Reading a minibinder's interface with a CENP-V/GFA domain, edit by edit

A phenylalanine on one of the target's strands offers its ring to a binder, close to another strand whose backbone is available for pairing. The target is a CENP-V/GFA domain-containing protein from Pseudomonadota, possibly one domain of a longer chain, and the binder is a 72-residue miniprotein.

Target sequence: MCETERAKGFVRPVRDGYVHVGAPGAKFPLRELTPEEHERYDRFGYVKFEAYPDGAGMFWTQDRLDKIGKGCGTRTLMPQAIAETYARKPDYYGSTFCCGCGKYLPVGSYGEFVWDGTAERVGT

Starting binder: SAFDLIRRLLREKAGLDLDFVTHELGESPSGEYTVFVFFADDAPPPPNASRFRLKVTRAEFDRILELARAAQ

This is the structural model for those sequences.
Amino acid sequence: MCETERAKGFVRPVRDGYVHVGAPGAKFPLRELTPEEHERYDRFGYVKFEAYPDGAGMFWTQDRLDKIGKGCGTRTLMPQAIAETYARKPDYYGSTFCCGCGKYLPVGSYGEFVWDGTAERVGT
Amino acid sequence: SAFDLIRRLLREKAGLDLDFVTHELGESPSGEYTVFVFFADDAPPPPNASRFRLKVTRAEFDRILELARAAQ
């Protein structure tokens, strides 16, 4: 496959550097669970509800809340082939490696990484 | 190549003479520089694969990065 063909199909810039910043915070106000929600969902670890303006929302675990902004700050550089995969299909991977933590951690809109020098989440 | 340099550093610093299939380079906020190498049963992501962490100097890190980017 030639470089011209590899460049075709990129929907994002090709980037190899990313930083472990930790999970994003809620976009909308978090509220306490109602007593009924507590009874129903507490065993699944849900502790808050993010209420969207349209009446929909999302439950949050304590683990997810604890991970907000808790990245180790390490900048990791991935191989070119992986960088090009992200550029071609941003949601192809579910996780990426953190050299500071020594393990794979989530990517995507709720992932723990941003591209180096940006606020853009890896995997979006 | 970046692979040849990392292979040499593995021998010199860790006494390891191993083939690896890929590597990741890391720089911590405290100024620590790391190379992780991943072995043949290990492809990123998502494997729980054998890997080895090698601490390197800034000069070694910069040289690895220079070689890796020159090969692109």

All structures and binding outcomes here are computed predictions, and none has been measured.

That phenylalanine is the target's Phe97, and the starting binder covers it with Glu24, Phe36, Phe38 and Arg51. On the binder's first strand, Leu25 and Glu27 form backbone hydrogen bonds with the target's Leu77 and Arg75. From the binder's second helix, Phe61 and Leu65 rest against Leu77, while Arg69 forms a salt bridge with the target's Asp16. Each variant is built on the best design so far and compared with it.

1. The P45N variant is predicted to bind more strongly than the starting design. Position 45 lies in a binder loop, and neither proline nor asparagine keeps up a contact with the target. Elsewhere, the binder's Glu24 gains a hydrogen bond to the target's Tyr18. Removing proline's backbone constraint may let the binder settle differently, though any such effect is indirect. P45N is carried forward.

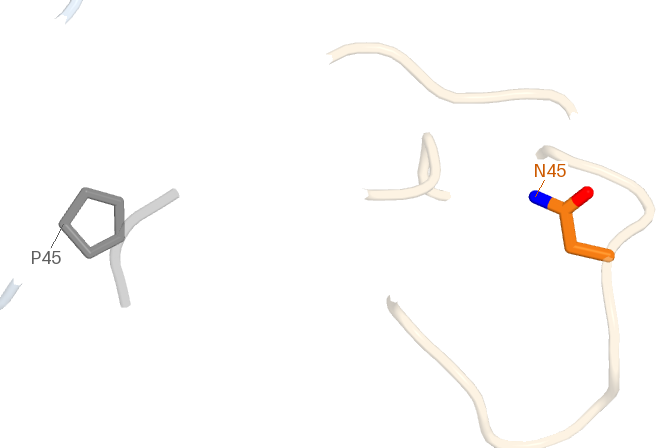
P45N, with the old binder laid onto the new pose, the old side chain gray and the new one orange; target residues, blue in close-ups, are too distant to appear here. Dashes in these pictures mark polar contacts in a single prediction; some don't hold up in repeat predictions, and the text doesn't count them.

2. What F61M produces is much weaker predicted binding. Phe61, in the binder's second helix, lies against the target's Leu77, whereas methionine finds no lasting contact. The binder's Leu25 also loses its packing on Leu77, and its Glu24 lets go of the target's Tyr18 and Met78. A rigid ring may brace this region in a way that a flexible chain cannot. Phe61 stays.

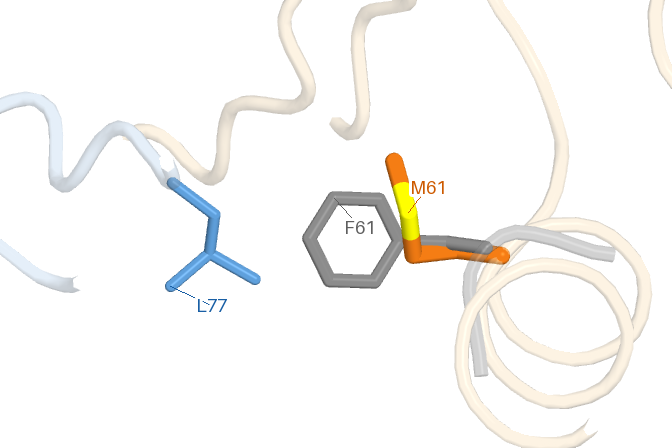
F61M beside the target's Leu77.

3. Together, E27Q and F36L are expected to weaken the complex greatly. The binder's Glu27 pairs with the target's Arg75 through both backbone and salt bridge, and Phe36, on the second strand, covers the target's Phe97, Cys99 and Gly102. The variant removes a charge and a ring at once and has no reliable placement on the target, so the loss cannot be assigned to either edit. Both are dropped.

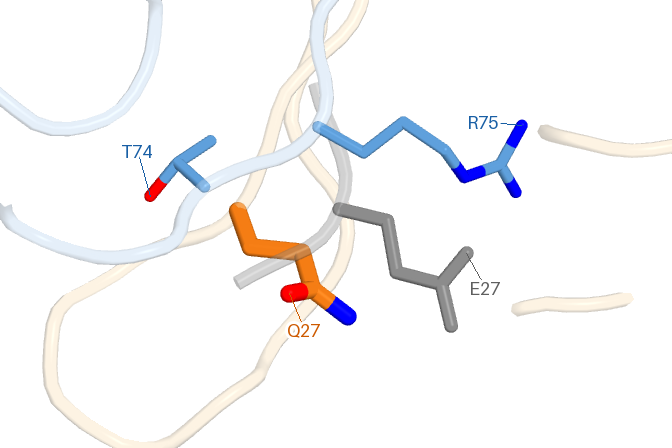
E27Q near the target's Thr74 and Arg75, with the variant laid onto the earlier pose.

4. For H23F with F61Y, the prediction is a gain in affinity. On the binder's first strand, Phe23 only grazes the target's Pro79, as histidine did. Tyr61 keeps an aromatic ring in the helix but merely brushes the target's Arg75 and Leu77, where phenylalanine packed against Leu77. These light contacts do not explain the gain, and neither edit can be credited alone. Both are carried forward.

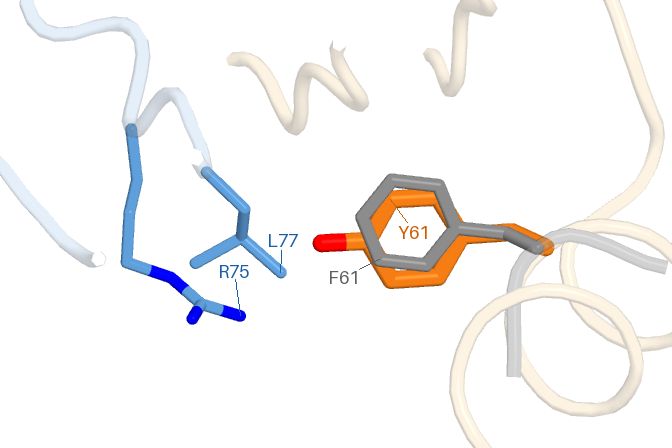
F61Y beside the target's Arg75 and Leu77.

5. F36N is expected to weaken binding severely. The binder's Phe36 spreads its ring over the target's Phe97, Cys99 and Gly102, and with asparagine there the model cannot place the binder with confidence. A small polar amide is probably a poor cover for this largely nonpolar patch, and asparagine also tends to be less favorable within a strand. Phe36 stays.

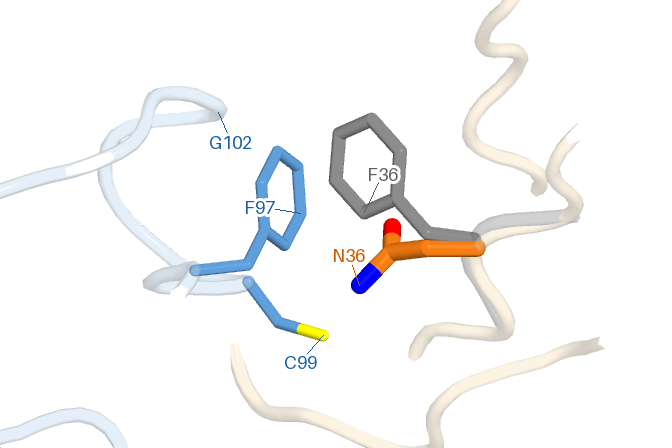
F36N near the target's Phe97, Cys99 and Gly102, with the variant laid onto the earlier pose.

6. The variant with F38M and R69G is predicted to bind far more weakly than the best design so far. Phe38, on the binder's second strand, sits against the target's Phe97, and Arg69 bridges to its Asp16. The edits remove a ring and a positive charge and put helix-destabilizing glycine into a helix. No dependable pose remains, and either edit could be responsible. Neither is kept.

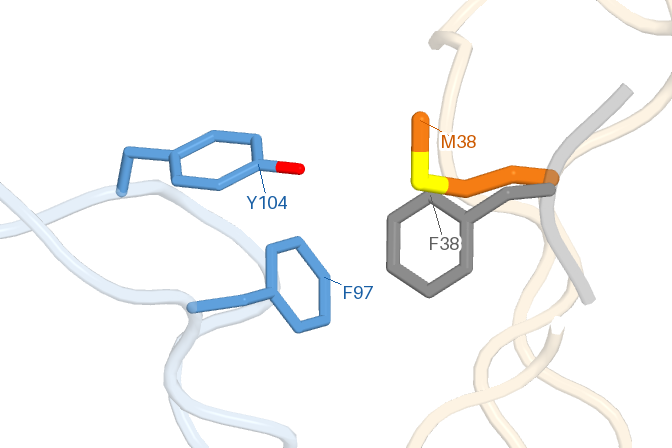
F38M near the target's Phe97 and Tyr104, with the variant laid onto the earlier pose.

7. What R69T produces is much weaker predicted binding. Here position 69 changes alone, and the binder's placement again becomes uncertain. Threonine is short and neutral, so it cannot reproduce arginine's salt bridge to the target's Asp16. That pairing likely anchors the end of the binder's second helix. Arg69 stays.

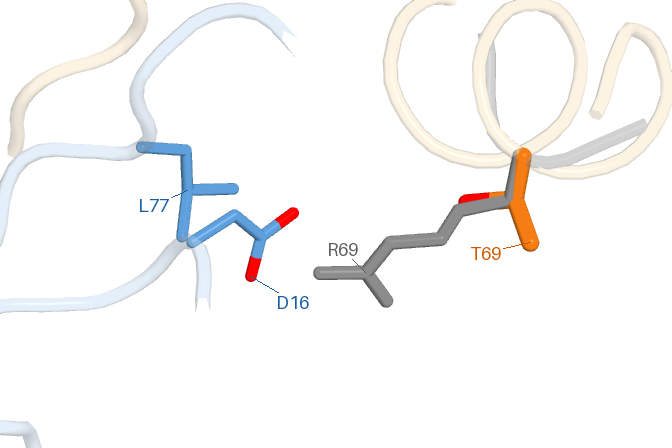
R69T near the target's Asp16 and Leu77, with the variant laid onto the earlier pose.

8. P29F is expected to weaken the complex sharply. Pro29, in the loop after the binder's first strand, rests on the target's Gly73, while the phenylalanine variant yields no trustworthy pose. The edit changes both side-chain shape and backbone freedom, but the contacts do not reveal why it fares so poorly. Pro29 stays.

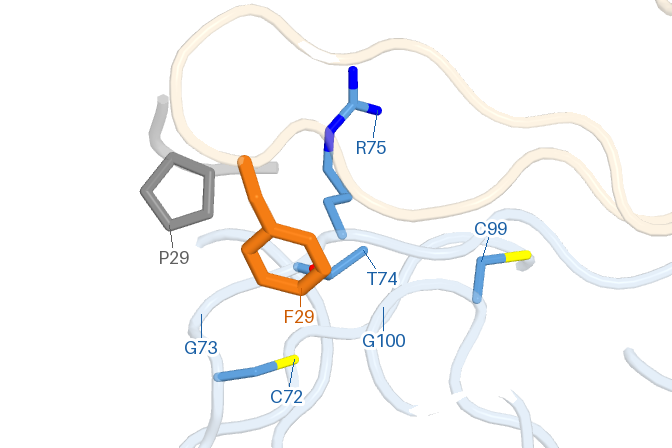
P29F near the target's Cys72 to Arg75, Cys99 and Gly100, with the variant laid onto the earlier pose.

9. For R53Y, the prediction is a loss of affinity. In the best design so far, Arg53 on the binder's third strand hydrogen-bonds to the backbone of the target's Cys99 and Gly100. Tyrosine makes no sustained contact. Arginine's long reach and multiple donors probably suit these backbone carbonyls better than a stiff ring with one hydroxyl does. Arg53 stays.

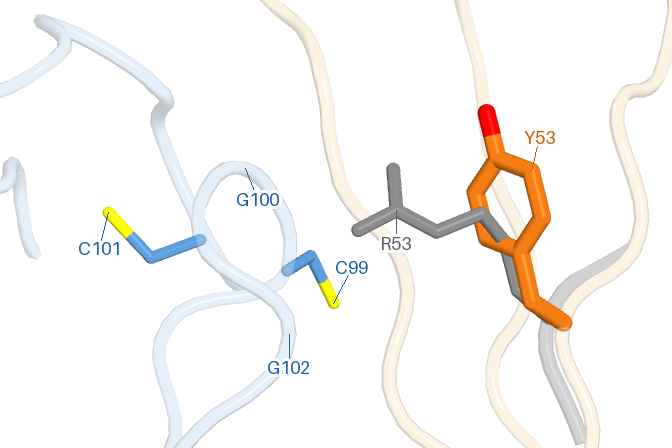
R53Y beside the target's Cys99, Gly100, Cys101 and Gly102.

10. R69D is expected to weaken binding greatly. The salt bridge to the target's Asp16 disappears, and the binder adopts a different pose in which Asp69 just skims the target's Arg43. In the earlier arrangement two negative charges would face each other, which plausibly disfavors it. The edit is dropped.

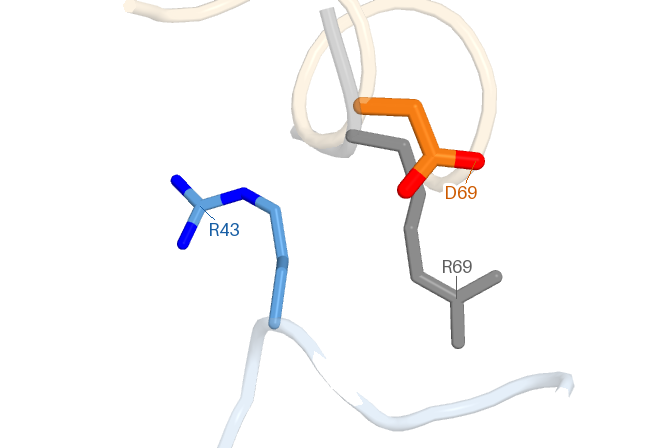
R69D near the target's Arg43, with the old binder laid onto the new pose.

11. The E24F variant is predicted to bind more strongly than the best design so far. Glu24, on the binder's first strand, hydrogen-bonds to the target's Tyr18 and lies against Thr76, Met78 and Pro79. Phenylalanine gives up the hydrogen bond, keeps the packing and extends it to the target's Phe97. This mostly nonpolar surface seems to suit a ring better than a carboxylate, which is costly to remove from water. E24F is carried forward.

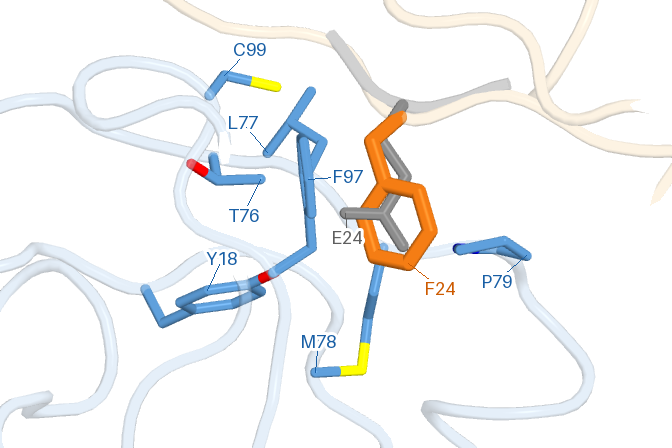
E24F among the target's Tyr18, Thr76, Leu77, Met78, Pro79, Phe97 and Cys99.

12. What R69K produces is essentially unaltered predicted binding. Lysine forms the same salt bridge to the target's Asp16 that arginine does. Set beside the threonine and aspartate results, this suggests that the position needs a positive charge on a long side chain, and that either basic residue serves. With no gain, Arg69 stays.

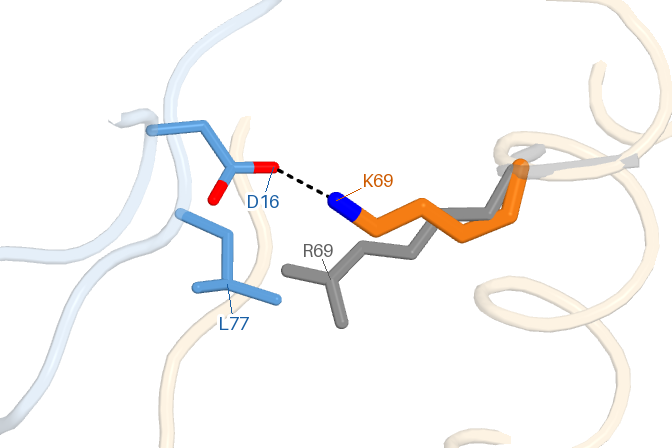
R69K beside the target's Asp16 and Leu77.

13. Together, F36Y and Q72N are expected to leave the complex about as stable as before. Tyr36 covers the target's Phe97, Cys99 and Gly102 just as phenylalanine does, which fits a preference for an aromatic ring here. At the binder's C-terminus, the shorter Asn72 still rests on the target's Gln80 but loses glutamine's hydrogen bond to it. Neither edit is adopted.

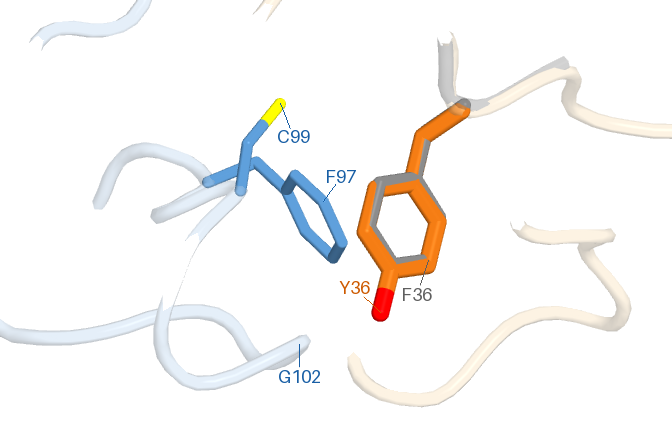
F36Y against the target's Phe97, Cys99 and Gly102.

14. For P29Y with F38W, the prediction is roughly equal affinity. The binder's Tyr29 retains proline's contact with the target's Gly73, and Trp38 lies against the target's Phe97 and Tyr104 as Phe38 does. Bulk or loss of proline alone therefore cannot account for the P29F result. The accompanying F38W or the E24F gained since then could matter, but the contacts do not settle it. Neither edit is kept.

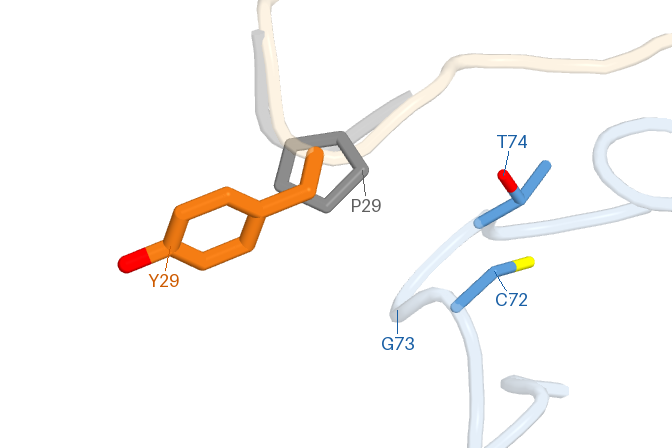
P29Y beside the target's Cys72, Gly73 and Thr74.

15. E27V is expected to leave binding about as it is. Valine loses the salt bridge to the target's Arg75 but preserves the backbone hydrogen bond with it. In this design the strand pairing appears to matter more than the charge, and valine's liking for strands may help. This hints that F36L drove the loss in variant 3, without proving it. Glu27 stays.

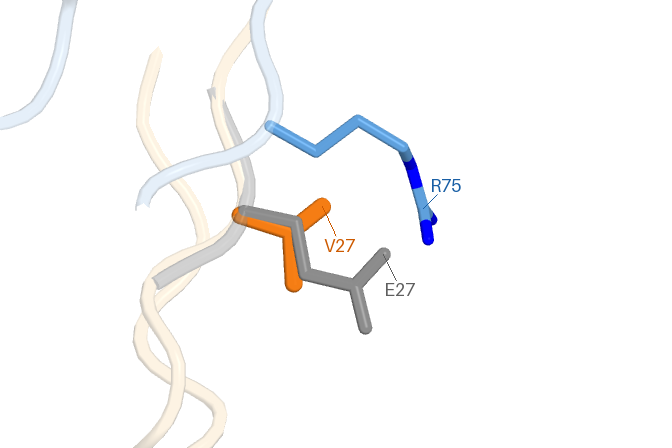
E27V beside the target's Arg75.

16. The variant with F24W and T34Y is predicted to bind on par with the best design so far. The binder's Trp24 keeps phenylalanine's contacts with the target's Thr76, Met78, Pro79 and Phe97 and also reaches Ile82. Tyr34, on the second strand, only grazes the target's Cys99, as threonine does. There seems to be room for the larger rings, but no net benefit. Neither is adopted.

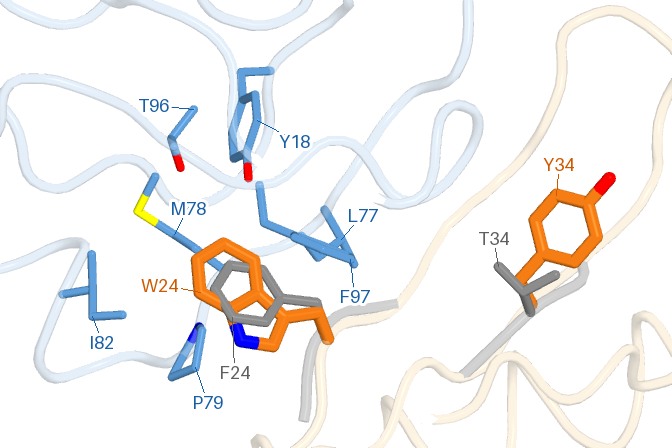
F24W and T34Y, with the target's Tyr18, Leu77, Met78, Pro79, Ile82, Thr96 and Phe97.

17. What G26W and E27N produce together is far weaker predicted binding. The binder's Gly26 lightly touches the target's Thr74, Arg75, Thr76 and Cys99, right beside the backbone pairing of Glu27 with Arg75. The variant has no credible pose. Tryptophan may well force the paired strands apart, although asparagine could also unsettle the strand, and the two effects cannot be separated. Both edits are dropped.

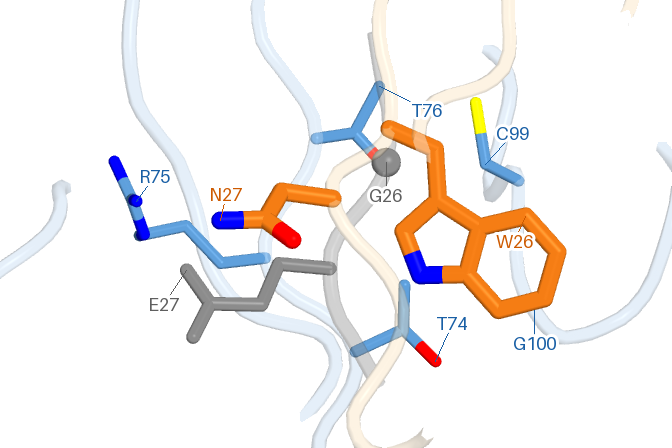
G26W and E27N near the target's Thr74, Arg75, Thr76, Cys99 and Gly100, with the variant laid onto the earlier pose.

18. S30G is expected to leave the complex essentially unchanged. Position 30 sits in a binder loop, where neither serine nor glycine holds a contact with the target. The loop apparently tolerates the added flexibility. Ser30 stays.

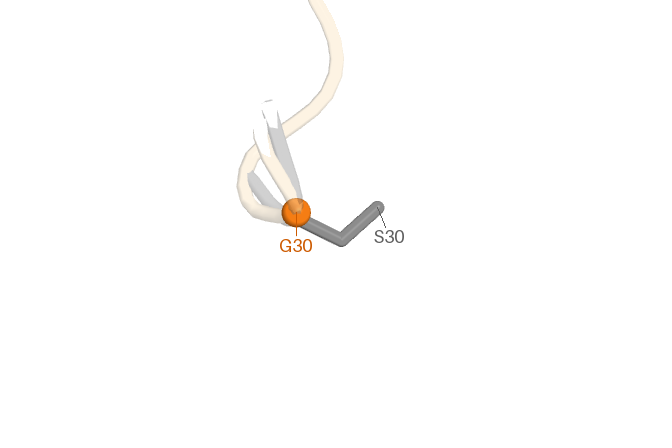
S30G, with no target residue near enough to be drawn.

19. For T22A with R51M, the prediction is about the same affinity. On the binder's first strand, Ala22 brushes the target's Pro79 as threonine does. On the third, Met51 keeps arginine's packing against the target's Phe97 but loses its hydrogen bond to the backbone of Gly102. The nonpolar length of this side chain may be its more useful part. Neither edit is kept.

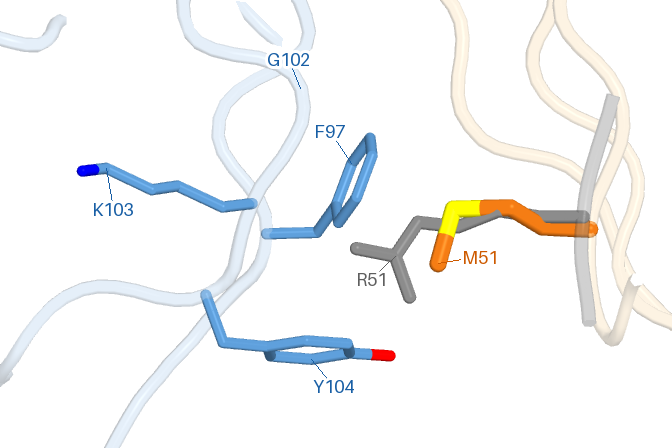
R51M beside the target's Phe97, Gly102, Lys103 and Tyr104.

The best design overall is variant 11, which carries H23F, E24F, P45N and F61Y. It is predicted to bind far better than the starting design, and its interface is modelled with confidence.

Final binder: SAFDLIRRLLREKAGLDLDFVTFFLGESPSGEYTVFVFFADDAPNPPNASRFRLKVTRAEYDRILELARAAQ

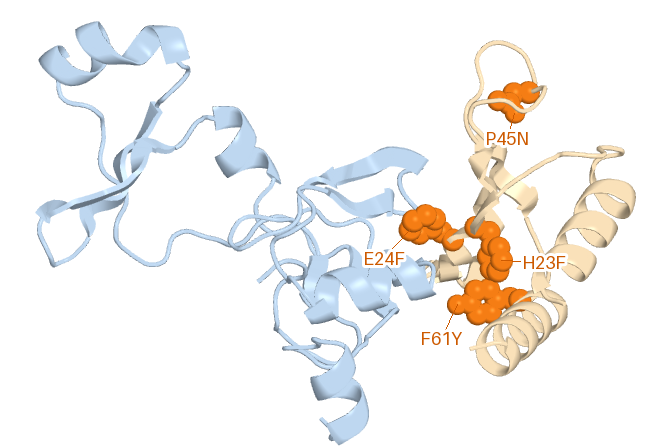
The whole final complex, with the target pale blue, the binder pale orange and the side chains that differ from the start as orange spheres.

For this target, the predictions favor a binder that pairs its first strand with the backbone of the target's Arg75 and Leu77, through binder positions 27 and 25, and surrounds the target's Phe97 with aromatic rings. Phenylalanine at binder position 24 fares better than glutamate, and phenylalanines at 36 and 38 complete the cluster. Tryptophan at 24 or 38 and tyrosine at 36 are tolerated in the combinations tried. The binder's Leu25 and Leu65 cover the target's Leu77, with an aromatic residue favored nearby at 61.

Among polar contacts, the predictions favor arginine or lysine at binder position 69, facing the target's Asp16, and arginine over tyrosine at 53, although the hydrogen bonds of Arg53 are not a steady feature of the final model. The salt bridge from position 27 and the hydrogen bonds from 51 and 72 appear more dispensable.

The predictions argue against a short neutral or acidic residue at binder position 69, a small polar one at 36, methionine at 61 and phenylalanine at 29. Keeping glycine at 26, where the strands run close together, is the cautious choice.